# Side-chain edits to a minibinder for phosphopantetheine adenylyltransferase

The starting design was an 86-residue minibinder, four helices and a short strand, draped over a largely hydrophobic face of bacterial phosphopantetheine adenylyltransferase. All structures and binding effects described here were computed, not measured.

Target sequence: MSTALYPGTFDPVTKGHLDVLSRACSLFDRVVVAISEGNNSKDTLFDAPTRVRLVEENLGEHPNASVESFCGLLVDYAMEKKASVLVRGLRAVSDFEYEFQMAQMNRHLDSNIETIFLMPNEKYFYTSSQLIKQVHLFGKRETDLVPENVLSALREINRFDRGEDPV

Starting binder sequence: SKTLDELLKKPGAISLDLLMRDPELLADFLRKMYKAERKFNKKYNKLIKEGGSEEEIKEAYKKLHKDMKKVIREANQKYFEKKAAQ

The two are predicted to dock like this:
């Protein structure tokens, strides 16, 4: 039937991401969370295997969801997975121009690609991975914006950054 | 086609392809989305300048969310109205 890709960096995955995933799972027969590996992981807080694991551990309520990482162009990966729909979260209007331009580019590269924007629930609307990274790396805690496994992973980074060795 | 139409009946979902097929619909959609953004930016900037609480900032985002959802609903309704008229 229908397969949708939900692409992104997910660094880290947030409850806002999981809310969009839940909505996508109610709309499509299969949803693949497609984690971009990027060039080299130097610009990400977590490496790609870790980002995959953090998402995968939160898929339990959605039997039609899976997660994979990919390299290269998203449209090539979409063709490989035989997906013709891309799902993007629509977080704030200030980001809409960027998301619209990206969707137009993907459409230009493969005219069979349809981009669908999904708004998350209002309580997660202001959440972003970038905000979580900034708050956490500067010593502040976020407890209700990310799933518990992400919170644990963030605390582990803080321990190493402060020179504390795990016993 | 029929799967897309079913998807667009869900709240908070909009298709890029739907918008690109109809320049008048796209222009109206963008105008209303930017209007919602301008209202939000005015409220947000005032809150930041005056030291607004986290709760007040969340309420500004909640209003933006409601406005954007309405714009999306109206765009999808116009699409279905035009489709029914042909």
């Amino acid at each position: 039937m229908s397969t949708a890709l939900y692409p992104g960096t997910f660094d880290p995955v947030t409850k806002g991401h999981l809310d969009v995933l839940s909505r996508a799972c109610s709309l499509f027969d299969r949803v693949v969370v497609a984690i971009s590996e990027g060039n080299n992981s130097k610009d990400t807080l977590f490496d790609a295997p870790t980002r995959v694991r953090l998402v995968e551990e939160n898929l339990g309520e959605h039997p039609n969801a899976s997660v994979e990482s990919f390299c290269g162009l998203l449209v090539d990966y979409a063709m490989e997975k035989k997906a013709s729909v891309l799902v993007r979260g629509l977080r704030a209007v200030s980001d809409f121009e960027y998301e619209f331009q990206m969707a137009q580019m993907n459409r230009h590269l493969d005219s069979n690609i349809e981009t669908i924007f999904l708004m998350p629930n209002e309580k997660y609307f202001y959440t972003s991975s970038q905000l979580i990274k900034q708050v956490h790396l500067f010593g502040k805690r976020e407890t209700d914006l990310v799933p518990e496994n992400v919170l644990s992973a963030l605390r582990e980074i803080n321990r190493f950054d402060r020179g504390e060795d795990p016993v | 086609s029929k799967t897309l139409d079913e998807l667009l009946k869900k709240p908070g979902a909009i298709s890029l392809d739907l918008l690109m097929r109809d320049p008048e619909l796209l222009a109206d959609f963008l105008r209303k989305m930017y209007k919602a953004e301008r209202k939000f930016n005015k409220k947000y900037n005032k809150l930041i300048k005056e030291g607004g609480s986290e709760e007040e900032i969340k309420e500004a985002y909640k209003k933006l969310h409601k406005d954007m959802k309405k714009v999306i609903r109206e765009a999808n309704q116009k699409y279905f109205e035009k489709k029914a008229a042909q």

The binder lay along a target strand, with the backbones of its Gly12, Ile14 and Leu16 hydrogen-bonded to those of target Met119, Phe117 and Thr115. Its first helix rested against target Leu27, Phe28 and Ile116, while its second and third covered the target helix bearing Val93, Phe96 and Phe100. The fourth followed the target loop from Met119 to Tyr126.

Each mutant was built on, and compared with, the best design so far, called the reference. At first this was the starting design.

## Serine 15 to asparagine, lysine 58 to threonine

The mutant with Asn15 and Thr58 was predicted to weaken binding. Asparagine kept serine's hydrogen bond to target Glu114 and also reached Ile116, but threonine lost the lysine's contact with target Tyr126. That loss may have outweighed the gain, although either edit could have been responsible.

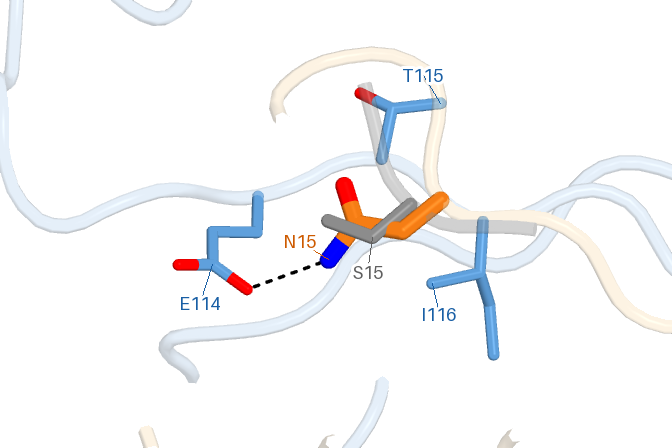
Serine 15 to asparagine, with the old side chain gray, the new one orange, and target Glu114, Thr115 and Ile116 blue. In every panel, a dashed line is a polar contact in that particular model; only those that persist from model to model count as bonds in the text.

## Leucine 30 to methionine, lysine 69 to leucine

Together, Met30 and Leu69 were predicted to strengthen binding, and both were carried forward. Their partners did not change: binder residue 30 still met target Phe96, and residue 69 target Met119. Flexible methionine may have fitted the aromatic ring better, and leucine may have suited a nonpolar neighbour better than lysine did, but neither was tested alone.

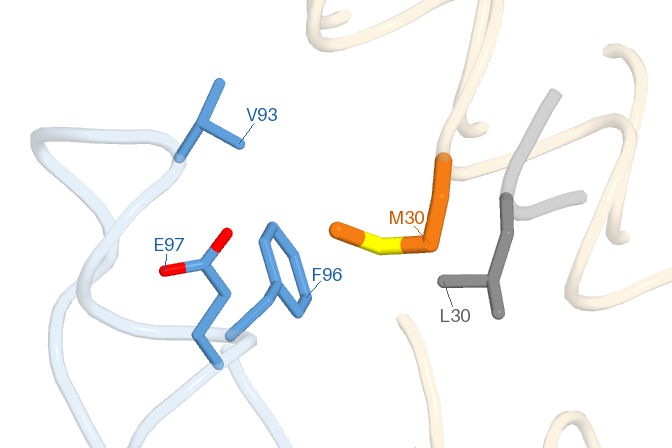
Leucine 30 to methionine, beside target Val93, Phe96 and Glu97.

## Isoleucine 14 to valine, phenylalanine 29 to arginine

Introducing Val14 and Arg29 was predicted to weaken binding greatly. Valine preserved the backbone pairing with target Phe117 but lost the side-chain contact, and arginine gave up the phenylalanine's hold on target Phe96. Contacts with target Val93, Ile116 and Phe125 also thinned. The likely cost was poorer cover of the hydrophobic surface.

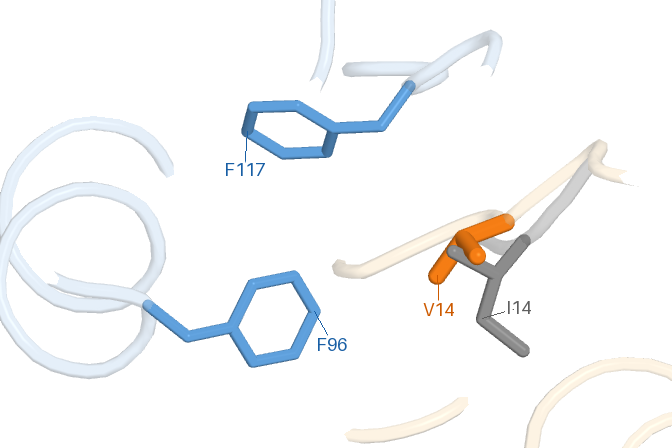
Isoleucine 14 to valine, with target Phe96 and Phe117.

## Aspartate 17 to isoleucine, tyrosine 34 to leucine

Predicted binding weakened sharply with Ile17 and Leu34. Isoleucine removed a negative charge beside target Glu114 and touched Arg107, but could not reproduce aspartate's hydrogen bond to the target Thr115 backbone. Tyrosine had lain against target Val93 and hydrogen-bonded to Glu97, whereas leucine found no lasting partner. Either loss could have mattered.

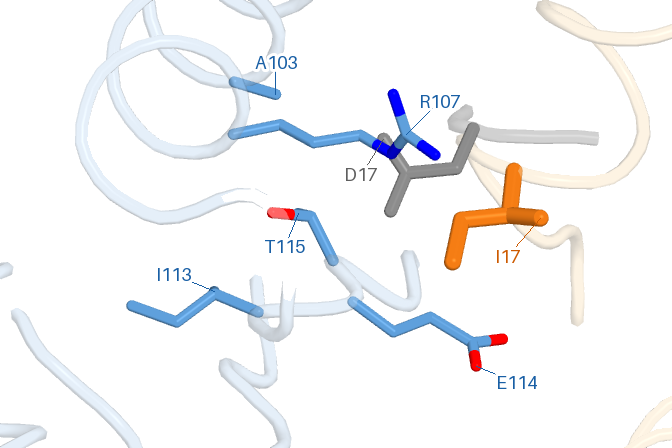
Aspartate 17 to isoleucine, near target Arg107, Glu114 and Thr115.

## Alanine 13 to tyrosine, isoleucine 14 to tryptophan

The combination of Tyr13 and Trp14 was predicted to weaken binding substantially. Where alanine had only grazed the target, tyrosine reached its Leu27 and Leu118, and tryptophan added target Phe96 while retaining Phe117. However, binder Leu16 lost its backbone hydrogen bond to target Thr115. The added bulk may have disturbed the strand pairing, at a cost the new contacts could not repay.

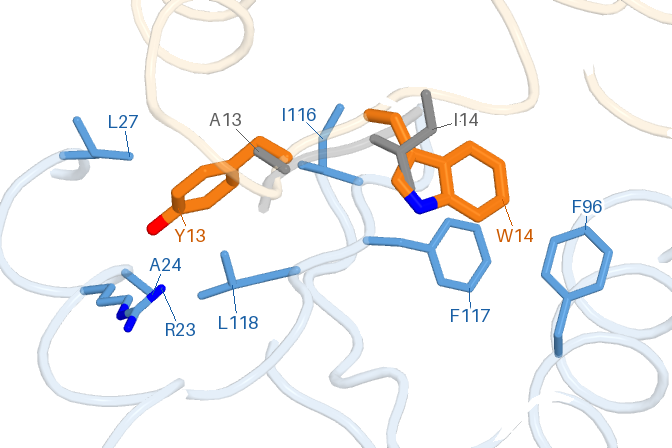
Alanine 13 to tyrosine and isoleucine 14 to tryptophan, among target Leu27, Phe96, Phe117 and Leu118.

## Proline 11 to alanine

On its own, Ala11 was predicted to weaken binding. Proline had merely brushed target Arg23, and alanine made no persistent contact, so the interface explained little. Because proline restricts the backbone, it may have helped shape the loop leading into the binder's strand.

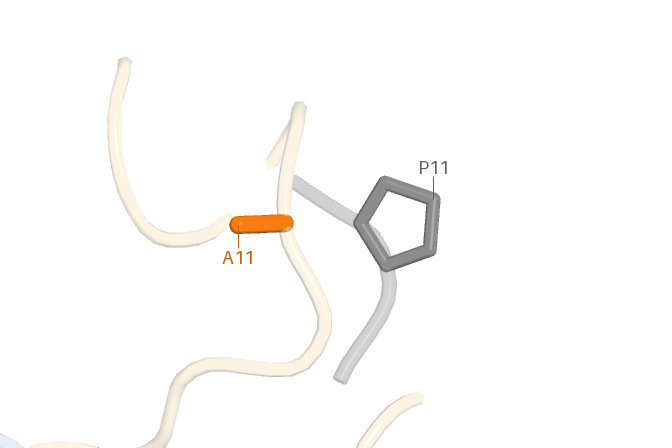
Proline 11 to alanine, with no target residue near enough to draw.

## Serine 15 to asparagine, aspartate 17 to leucine

With Asn15 and Leu17, the prediction was much weaker binding. Asparagine again kept the bond to target Glu114 and added Ile116. Leucine touched target Ala103, Arg107 and Glu114 but, like isoleucine, forfeited the hydrogen bond to the Thr115 backbone. This suggested that binder position 17 needed a polar group, though both hydrophobic replacements came with another edit.

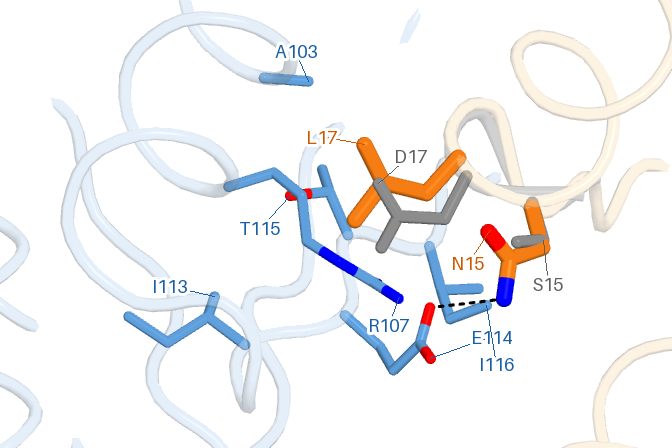
Serine 15 to asparagine and aspartate 17 to leucine, with target Arg107, Glu114, Thr115 and Ile116.

## Proline 11 to alanine, lysine 58 to serine

Pairing Ala11 with Ser58 was predicted to weaken binding. Serine lost the lysine's contact with target Tyr126, and nearby binder Tyr61 came away from target Phe125. Since Ala11 had been unfavorable alone, serine's share of the effect remained unclear.

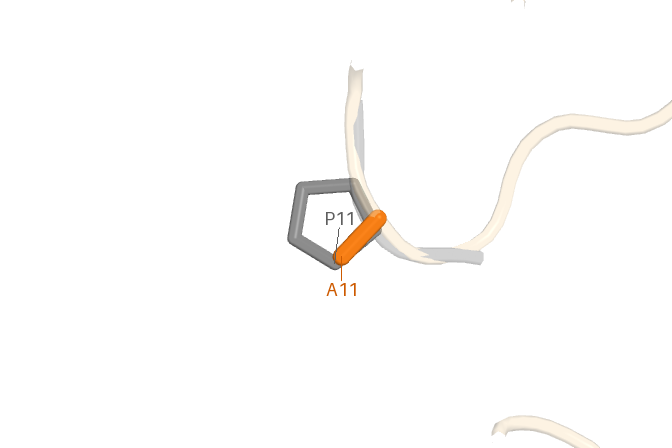
Proline 11 to alanine, without any target residue in drawing range.

## Phenylalanine 29 to tyrosine, leucine 69 to phenylalanine

A large weakening of binding was predicted for Tyr29 with Phe69. They retained their respective target partners, Phe96 and Met119. Elsewhere, binder Tyr61 lost target Phe125, while the backbone of binder Pro11 gained a hydrogen bond to target Arg23. These shifts hardly explained so large an effect. A hydroxyl in nonpolar surroundings or an oversized ring at position 69 might have contributed.

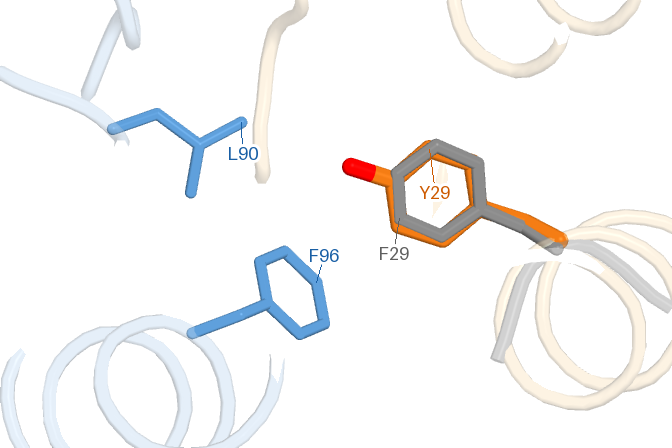
Phenylalanine 29 to tyrosine, beside target Leu90 and Phe96.

## Serine 15 to tyrosine, methionine 30 to alanine

The mutant carrying Tyr15 and Ala30 was predicted to weaken binding severely. Tyrosine traded serine's hydrogen bond to target Glu114 for contact with Ile116, and alanine touched target Phe100 instead of Phe96. Binder Met20 and Glu37 also lost their contacts with target Phe100 and Val93. Both the missing bond and a looser fit along the target helix were plausible causes.

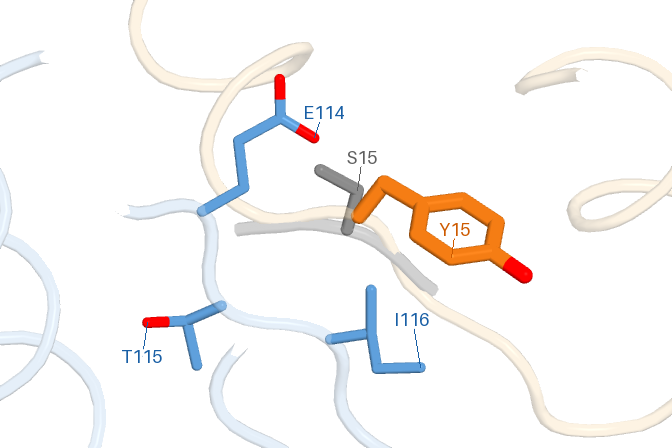
Serine 15 to tyrosine, alongside target Glu114, Thr115 and Ile116.

## Lysine 62 to arginine, leucine 64 to glutamate

Binding was predicted to weaken with Arg62 and Glu64. Arginine maintained the salt bridge to target Glu122, and glutamate stayed against target Phe125. A carboxylate is generally a poorer partner than leucine for an aromatic face, which may have been part of the penalty. Binder Tyr61 also lost that ring.

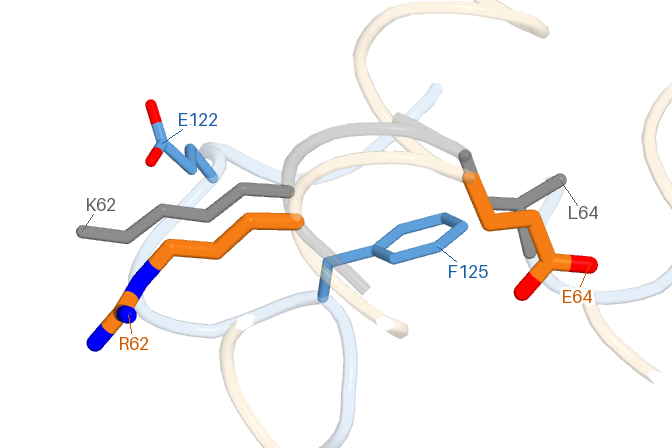
Lysine 62 to arginine and leucine 64 to glutamate, with target Glu122 and Phe125.

## Leucine 7 to tryptophan, lysine 62 to arginine

Combining Trp7 with Arg62 was predicted to weaken binding. Tryptophan met target Leu27, Phe28 and Ile116, just as leucine had, and the salt bridge to target Glu122 survived, so the contacts offered no explanation. The indole may have been too bulky, but Arg62, shared with the previous mutant, could also have been the cause.

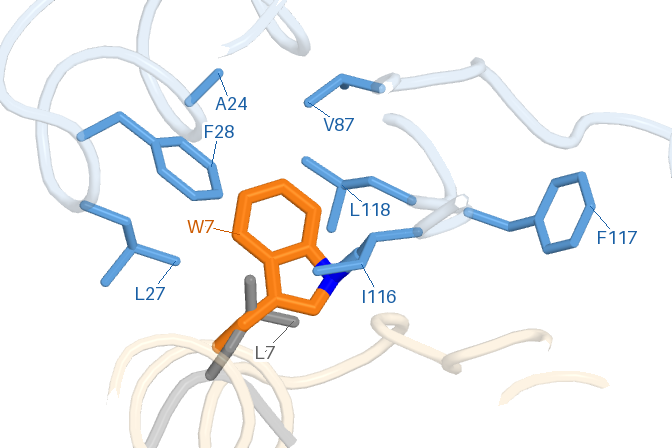
Leucine 7 to tryptophan, near target Leu27, Phe28 and Ile116.

## Aspartate 17 to glutamine

The single edit to Gln17 was predicted to strengthen binding, and it joined Met30 and Leu69 in the reference. Glutamine kept the contact with target Glu114 and the hydrogen bond to the Thr115 backbone while shedding the negative charge. It probably relieved repulsion without sacrificing the bond that isoleucine and leucine had lost. Binder Leu19 and Leu26 also settled against target Phe96.

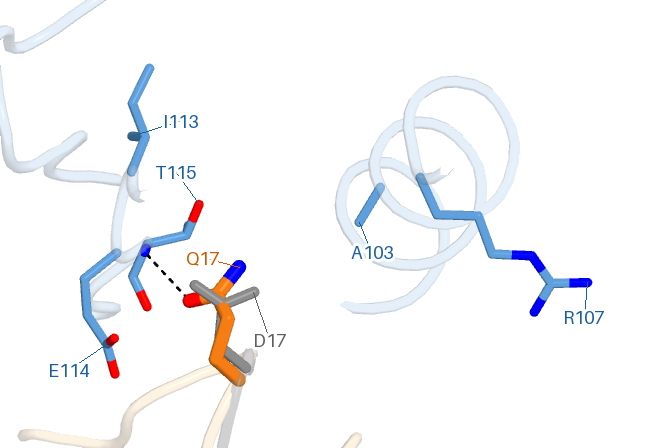
Aspartate 17 to glutamine, beside target Arg107, Glu114 and Thr115.

## Isoleucine 14 to alanine, glutamine 17 to alanine

Alanines at 14 and 17 were predicted to weaken binding greatly. Ala14 kept only the backbone pairing with target Phe117, and Ala17 lost the hydrogen bond to target Thr115. Between them, binder Ser15 lost its bond to target Glu114, and binder Leu16 made less contact. Trimming both side chains seemed to loosen the whole segment.

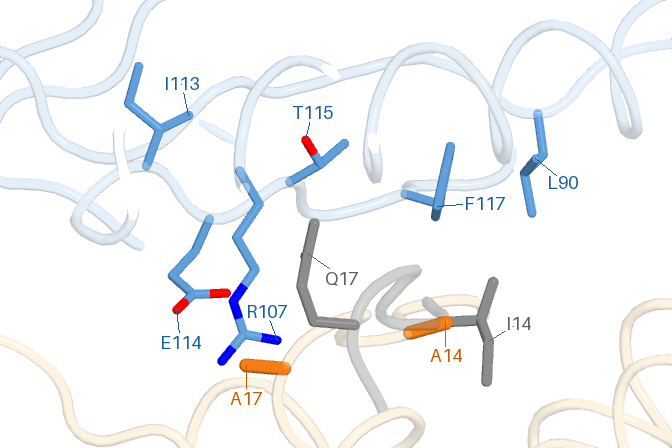
Isoleucine 14 to alanine and glutamine 17 to alanine, with target Glu114, Thr115 and Phe117.

## Glutamate 37 to lysine

Reversing the charge with Lys37 was predicted to weaken binding. Glutamate had rested on target Val93 and hydrogen-bonded to its backbone. Lysine bonded instead to the backbones of target Ala92 and Ser94 and leaned on Phe96. Despite some gains elsewhere, binder Leu16 and Leu19 both lost target Phe96, suggesting that the rearrangement displaced better packing.

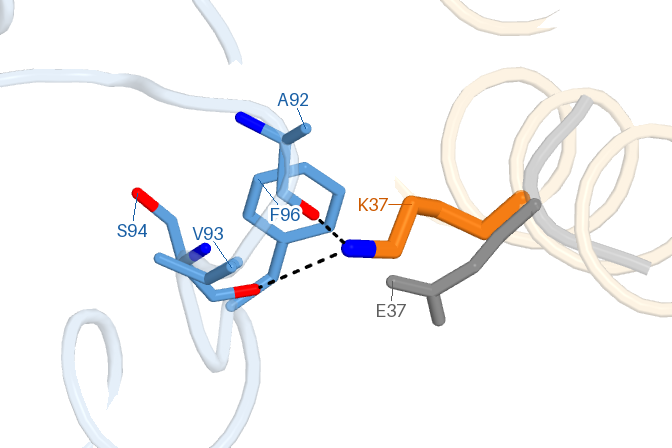
Glutamate 37 to lysine, among target Ala92, Val93, Ser94 and Phe96.

## Leucine 18 to valine

Val18 left predicted binding essentially unchanged, and the reference kept its leucine. That side chain had only skimmed target Glu114, and valine had no regular partner, consistent with a peripheral position.

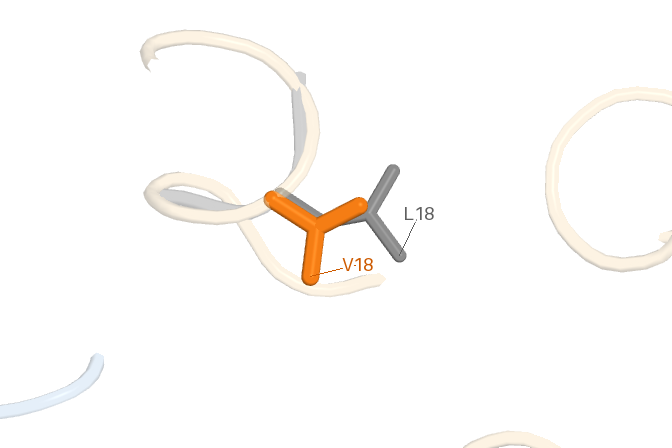
Leucine 18 to valine, with no target residue close enough to show.

## The final design and what the target wants

The best design combined leucine 30 to methionine, lysine 69 to leucine and aspartate 17 to glutamine. It was predicted to bind far more strongly than the start, with a confidently modelled interface.

Final binder sequence: SKTLDELLKKPGAISLQLLMRDPELLADFMRKMYKAERKFNKKYNKLIKEGGSEEEIKEAYKKLHKDMLKVIREANQKYFEKKAAQ

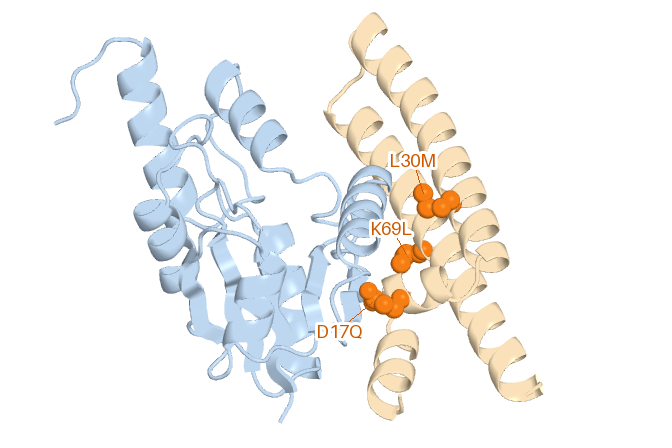
The whole final complex, with the target pale blue, the binder pale orange, and binder Gln17, Met30 and Leu69 as orange spheres.

The predictions favored intact backbone pairing along target Thr115 to Met119. On the binder, this went with proline at 11, a small residue at 13, isoleucine at 14 against target Phe117, and serine at 15 bonded to target Glu114. The clearest preference was at binder position 17, for a neutral side chain able to hydrogen-bond to the target backbone.

Around target Phe96 and Phe100, they favored nonpolar cover from binder Leu16, Met20, Leu26, Phe29 and Met30, edged by hydrogen bonds from binder Tyr34 and Glu37 to target Glu97 and Val93. In the best model, binder His65, Met68, Leu69 and Ile72 surrounded target Met119. Binder Lys58, Tyr61 and Leu64 covered target Phe125 and Tyr126, binder Lys62 paired with target Glu122, and binder Leu7 filled the patch at target Leu27 and Phe28.

The predictions argued against an acid beside target Glu114, lysine at binder position 37, charges replacing hydrophobic contacts, shortened contact residues, and larger aromatics where smaller side chains already fitted. Many of these preferences came from paired edits and so remained tentative. Overall, the models favored keeping existing hydrogen bonds and packing while matching the local chemistry, and extra contacts alone did not ensure stronger predicted binding.